The target is a CoA-binding protein from Myxococcia: MGLAVAPETAETSRVELPSHVADLLGRTRRQGTIVAVLGASNDRSKFGNIIVRDLVRKGFSVRPINPHASEVCGLPCHPTLAAAGRIHIADFVVPPEVSRRIVSDLKGSEADVLWFQPGSFDAEVVALARTKVPLVVAGPCIMVEAE

The starting antibody Fv, with VH and VL each numbered sequentially: VH: EVQLVQSGAEVKKPGASVKVSCKASGYTFDDYKMYWVRQAPGQGLEWIGEILLEVDVINFNEKFKSRATLTVDTSTSTAYLELSSLRSEDTAVYYCARGVTEPYWGQGTLVTVSS VL: DIQMTQSPSSLSASVGDRVTITCKASQNVYSDLAWFQQKPGKAPKGLIYSASTLQSGVPSRFSGSGSGTDFTLTISSLQPEDFATYYCQQYRNKPWTFGQGTKVEIK

Backbone model:
Amino acid sequence: MGLAVAPETAETSRVELPSHVADLLGRTRRQGTIVAVLGASNDRSKFGNIIVRDLVRKGFSVRPINPHASEVCGLPCHPTLAAAGRIHIADFVVPPEVSRRIVSDLKGSEADVLWFQPGSFDAEVVALARTKVPLVVAGPCIMVEAE
Amino acid sequence: EVQLVQSGAEVKKPGASVKVSCKASGYTFDDYKMYWVRQAPGQGLEWIGEILLEVDVINFNEKFKSRATLTVDTSTSTAYLELSSLRSEDTAVYYCARGVTEPYWGQGTLVTVSS
Amino acid sequence: DIQMTQSPSSLSASVGDRVTITCKASQNVYSDLAWFQQKPGKAPKGLIYSASTLQSGVPSRFSGSGSGTDFTLTISSLQPEDFATYYCQQYRNKPWTFGQGTKVEIK
């Protein structure tokens, strides 16, 4: 099944990711793995900034998404997921109500994986996401999983 | 207010190295990437490489990777391009630039490679 | 590497003319396409990013269009200060690559 949901108290527990998701995070292919970060920010204190910096340092091809910025961390920033082109992992770093609006508008071809960071989803968002793509990750932090 | 001021023109012999400086002002230096582009006389533009200052990641055009070095001195807000094993075809104006969607360019540094 | 091919290589035009320059990418660059203007002895100046978004301070007679592999820069009514060389540039994949340029000259 293409869903991984971590318990709130299990941060130190390993979450079993679907095999394709684990493959996308593999150290030998990261430059070929395209990660969109929804909720990207130039505010260094926000997770939307921290995640962009971490993933770039780890070798991923990062595409920041923010309708109010043209650049984030020196990278071209796109206003929507659709504008960012073909994506492997869409990493949601926005409040659940924003996640729900974005997911409701998806066609399902924008990304292989919808990945919701802690604080970016609820049960409704996850259920909706599963109607759009086969691979949904909700709860685990991508920075932790992509060591 | 954003300014990129480059070092002056250089004349070098084949086989030598050159180090071009680019001093930035008018913005927070570490918040933006710096990249380098060259233009041979009467020719188009060629991207050399970039440094993403926040994460200290450097990417090169493979054409230059074996001969180019990109460094920064954050205390003086200055970026450097060093190009080694110079050849006559390296004669060009070398530009530093900051930003992708709102680029600011240095004034250019002419490097002439001749015997 | 993504090859960017501009057409024409040069053109002659008069003040007031409509000028159209095309740029073709060898691979899909979506809308990650910029246009630059360069005058002799000067650094390039950004005109357009994201294929069609004008940079701040750029006159509205400049416009960009296209997506994917085919892009166009249009100057609706050429002015004396517009005689220059124009470059397209893709920023989808590294290395970033430029077109060979289009020189717009006085007829």

All structures and binding effects here are computed predictions and should not be taken as experimental results.

What VL K94Y produces in the first design is tighter predicted binding. Neither lysine nor tyrosine makes steady target contact from this CDR-L3 position, so the effect is probably indirect. VH E54 gains a hydrogen bond to target N49, but the link to the swap is unclear. This design becomes the parent sequence.

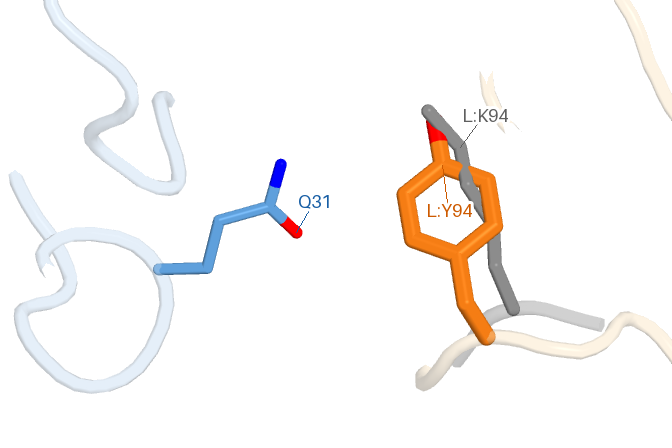
VL K94Y near target Q31, with the old side chain gray, the new one orange and target residues blue. Dashes in these pictures mark polar contacts in a single prediction; a bond that most other predictions lack is treated as absent in the text.

Once VH D31Y and E54M are introduced, the modelled interaction strengthens. Both acids had formed salt bridges with target R44. Now VH Y31, in CDR-H1, packs against target N42 and makes a backbone-to-backbone hydrogen bond with target G74. VH M54, in CDR-H2, gives up the hydrogen bond to target N49 and lies against N42, R53 and C73.

VH D30 takes over the salt bridge, so one acid may be enough there, leaving its neighbors free to pack. Both swaps are kept, despite some lost contacts, including the hydrogen bond from VL D32 to target H78.

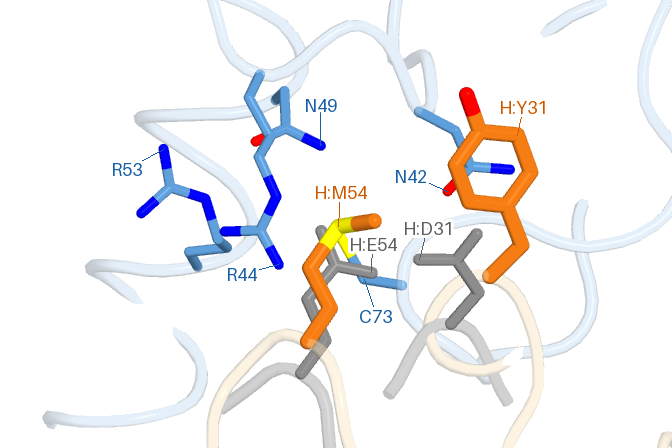
VH E54M and D31Y with target N42, R44, N49, R53 and C73.

VH V55I and V57L with VL Y30R probably leave the binder holding the target far less tightly. In the parent, both valines touch V56 on a target helix, and VL Y30 rests on target G85 and R86. The variant has no reliable pose, so I can only suggest crowding at the helix or repulsion between the new arginine and target R86. The parent stays.

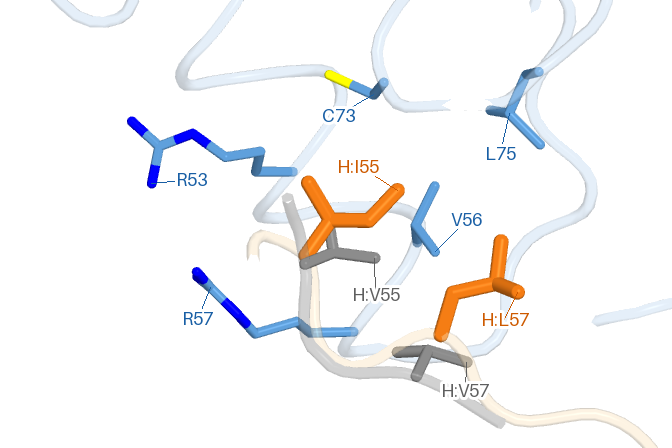
VH V55I and V57L laid onto the parent's pose, with target R53, V56, R57, C73 and L75.

VH L52Y renders the binder much less potent in the prediction. The CDR-H2 leucine sits against target G74. Tyrosine instead reaches target V56 and L75 and hydrogen bonds to the backbone of C73, while VH Y31 loses its hold on target N42 and G74. The larger ring seems to win its contacts at CDR-H1's expense, and it is dropped.

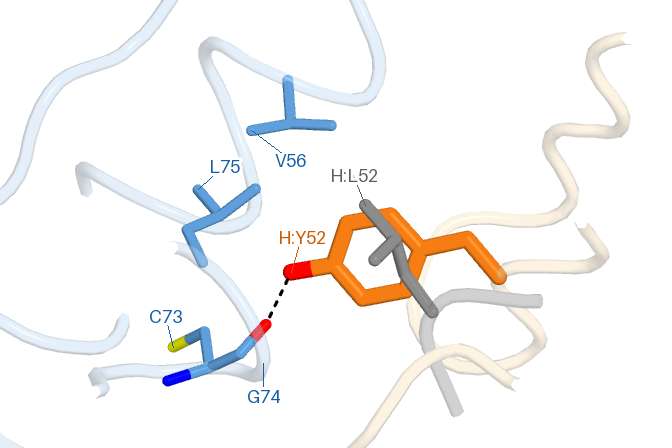
VH L52Y with target V56, C73, G74 and L75.

With VH V55L and G99R, one would expect much weaker binding than the parent's. VH V55 had packed on target R53 and V56, and VH G99, in CDR-H3, only grazed target E71. An arginine near that glutamate looks attractive, but there may be no room for it. No trustworthy pose emerges to separate the swaps, and neither is kept.

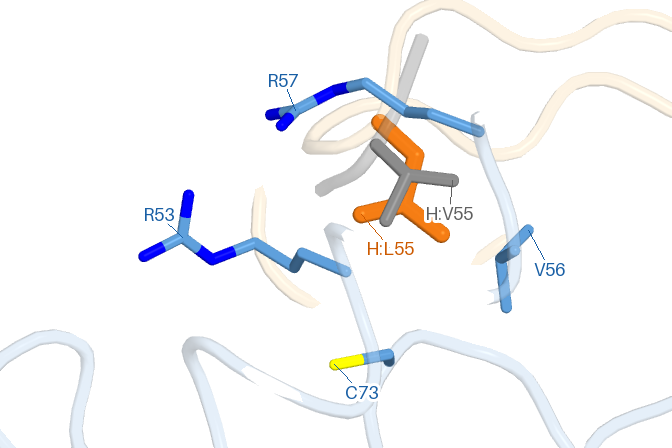
VH V55L laid onto the parent's pose, with target R53, V56, R57 and C73.

The design with VH L52P and V55I may well bind far less tightly than the parent. Proline loses the leucine's packing on target G74 and just brushes C73, while isoleucine trades target R53 for C73. Proline's constrained backbone could also reshape CDR-H2. A few contacts appear elsewhere, but the pair is discarded.

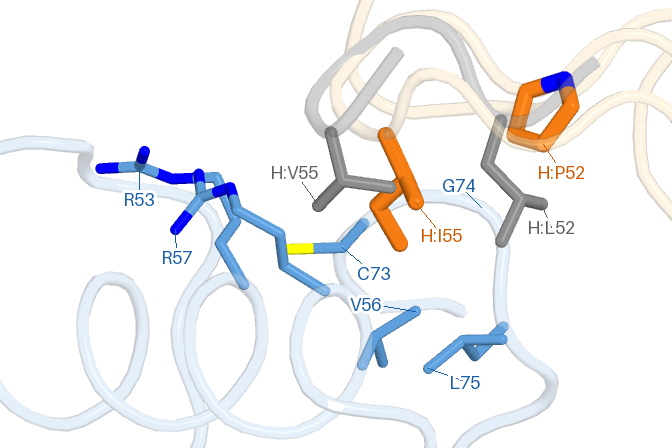
VH V55I and L52P with target R53, V56, R57, C73, G74 and L75.

What VH K33S and P103T produce together with VL W96H is tighter predicted binding. Serine packs on target G74 as the lysine did, and the other two positions have no steady target contact before or after. The gains are nearby: VH L52 reaches target L75, VH V100 packs on target E71, and VH T101 on target P76. The binder may be settling closer to this target loop, though no single swap can be credited. All three join the parent sequence.

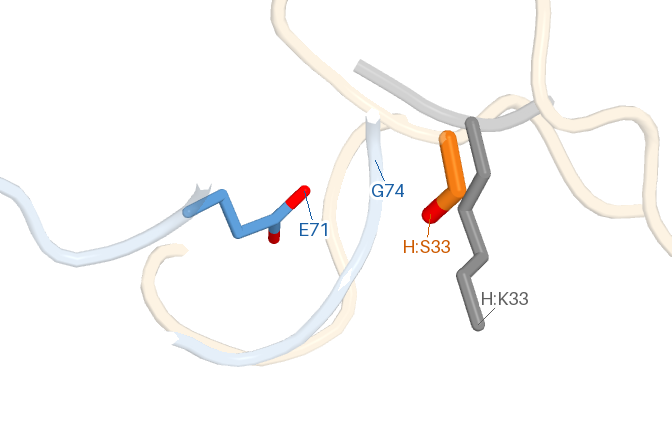
VH K33S with target E71 and G74.

Once VH Y32D and L52Y and VL R92F go in, the predicted interaction weakens sharply, with no dependable pose. VH Y32 had packed on target E71, where an aspartate would bring like charges together. VL R92 had hydrogen bonded to the backbone of target A84, which a phenylalanine side chain cannot do. Since VH L52Y was already costly alone, the other two are hard to judge. None is kept.

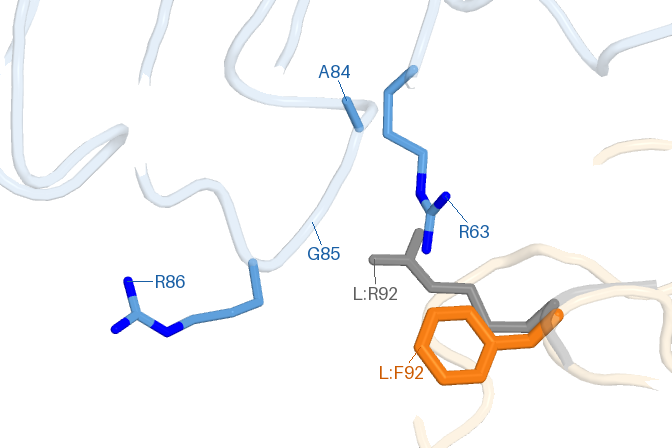
VL R92F laid onto the parent's pose, with target R63, A84, G85 and R86.

VH Y31D and M54E with VL R92G probably leave the binder less tightly bound. The restored VH E54 forms salt bridges with target R44 and R53, but VH D31 makes no steady contact and VH D30 loses its salt bridge. Glycine at VL 92 removes a like-charge approach to target R63, along with the hydrogen bond to target A84. The better charge pairing apparently fails to cover these losses, so the parent stands.

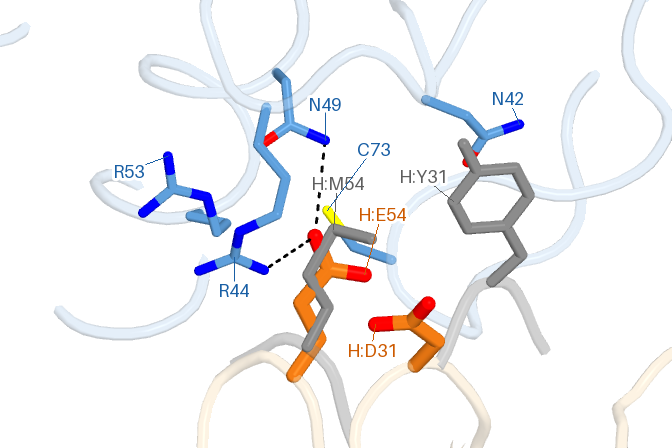
VH M54E and Y31D with target N42, R44, N49, R53 and C73.

VH S33L with V55D renders the modelled binder far less potent. Leucine still touches target G74, and aspartate still touches target R53 and V56 while adding a backbone hydrogen bond to R57. VH D56 even gains a salt bridge to that arginine. The contacts don't explain the drop, though burying a charge beside target V56 could be expensive. Both swaps are rejected.

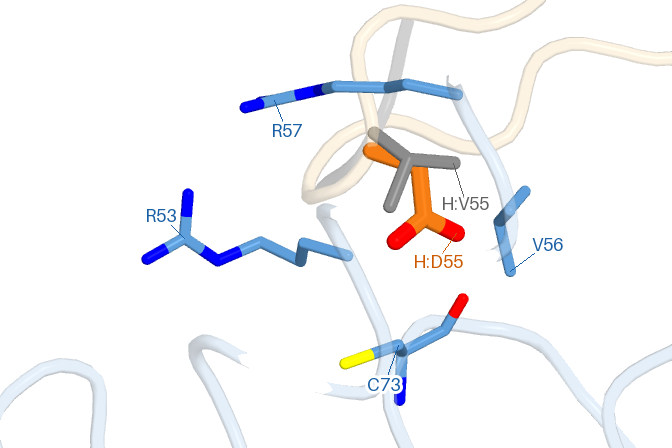
VH V55D with target R53, V56, R57 and C73.

One would expect VH Y31F with V100L to bind more weakly than the parent. Phenylalanine keeps the tyrosine's contacts. Leucine keeps its backbone hydrogen bond to target E71 and its packing on P76 but stops packing on E71, and VH L52 slips off target L75. That hints that the compact valine fits better, although the missing hydroxyl may matter too. The parent is unchanged.

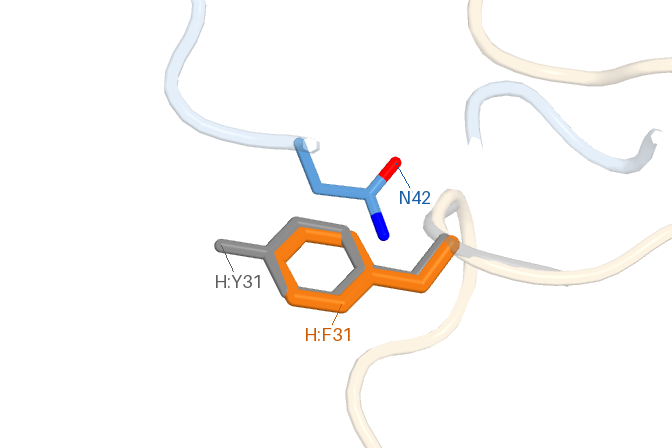
VH Y31F with target N42.

The VH S33Q and G99N design may well bind much less tightly than the parent. Glutamine adds a hydrogen bond to the backbone of target G74, and asparagine packs on target E71. However, VH V100 loses both its backbone hydrogen bond and its packing with E71, and VH T101 loses a hydrogen bond to target S70. The added bulk seems to dislodge CDR-H3, and neither swap is kept.

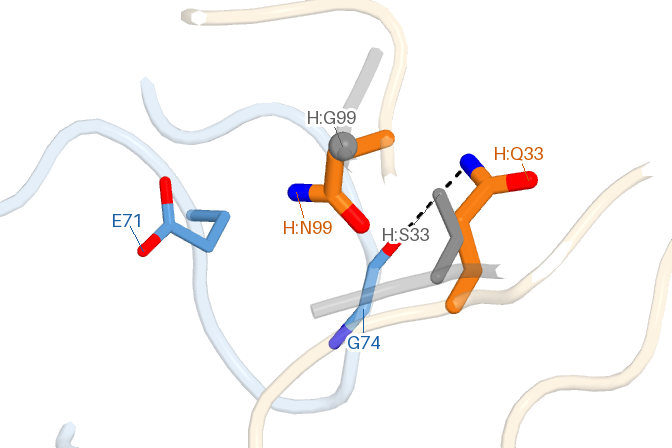
VH S33Q and G99N with target E71 and G74.

What VH T101S produces alongside VL D32S and Y49F is weaker predicted binding. Serine at VH 101 keeps the backbone-mediated hydrogen bonds with target S70 and E71, but loses those to their side chains and the packing on P76. VL 32 and framework position VL 49 only skim target H78 and S70, respectively, either way. I suspect the threonine matters most, but it isn't isolated. The parent stays.

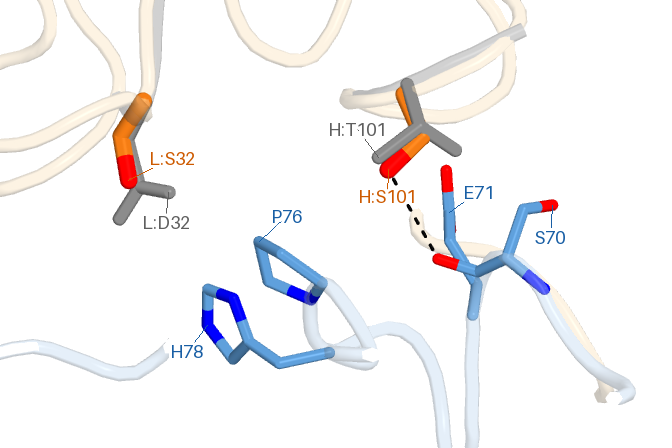
VH T101S and VL D32S with target S70, E71, P76 and H78.

Once VH D30Y and S33G and VL Y30A are introduced, the computed interaction weakens greatly. Tyrosine replaces the salt bridge to target R44 with simple packing, glycine hardly reaches target G74, and alanine gives up the ring's packing on target G85 and R86. Each swap thins a contact, so the cost may be shared. All are discarded.

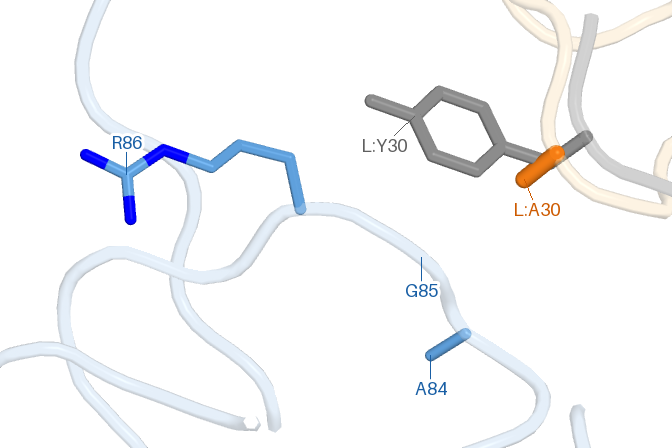
VL Y30A with target A84, G85 and R86.

VH L52F probably leaves the binder far less tightly bound. The ring touches target G74 and L75 just as leucine does, but VH V100 stops packing on target E71. That small change hardly explains the drop. Still, tyrosine also fared badly here, which suggests that aromatic bulk disturbs the neighboring loops. Leucine stays.

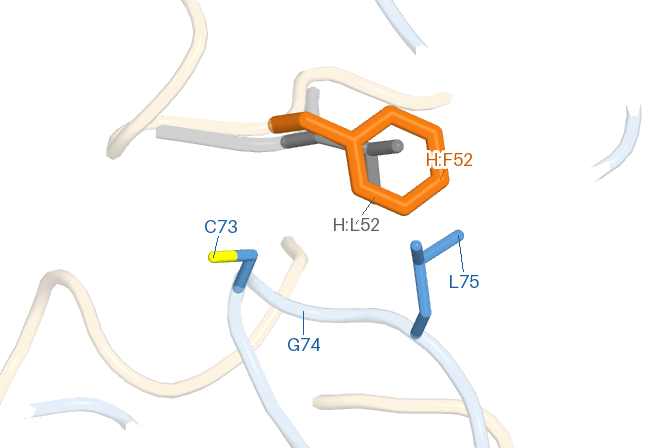
VH L52F with target C73, G74 and L75.

The best design therefore carries VH D31Y, K33S, E54M and P103T with VL K94Y and W96H. It has a confidently modelled interface and is predicted to bind far better than the start: VH: EVQLVQSGAEVKKPGASVKVSCKASGYTFDYYSMYWVRQAPGQGLEWIGEILLMVDVINFNEKFKSRATLTVDTSTSTAYLELSSLRSEDTAVYYCARGVTETYWGQGTLVTVSS VL: DIQMTQSPSSLSASVGDRVTITCKASQNVYSDLAWFQQKPGKAPKGLIYSASTLQSGVPSRFSGSGSGTDFTLTISSLQPEDFATYYCQQYRNYPHTFGQGTKVEIK

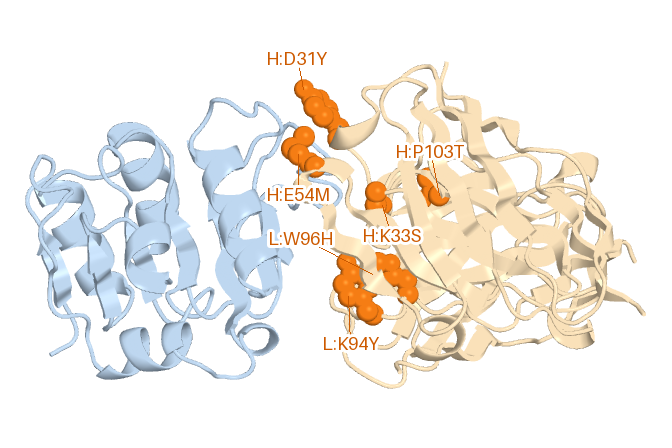
The final complex, with the target pale blue, the binder pale orange and side chains that differ from the start as orange spheres.

The predictions favor a close fit around the target loop from S70 to P76. That means valine at VH 100 and threonine at VH 101 to pack and hydrogen bond there, glycine at VH 99, tyrosine at VH 32, and serine at VH 33 and leucine at VH 52 against target G74. Around target N42, R44 and the R53 helix, they favor one acid at VH 30, tyrosine at VH 31, methionine at VH 54 and valine at VH 55. On VL, Y30, Y91 and R92 hold target G85/R86, P76 and A84, respectively, and tyrosine is preferred at VL 94 despite making no steady contact.

The clearest thing to avoid is an aromatic ring at VH 52. Every design that changes VH 55 or enlarges VH 99 also fares much worse, though always with other swaps present. Extra salt bridges to the target's arginines are no guarantee of better predicted binding.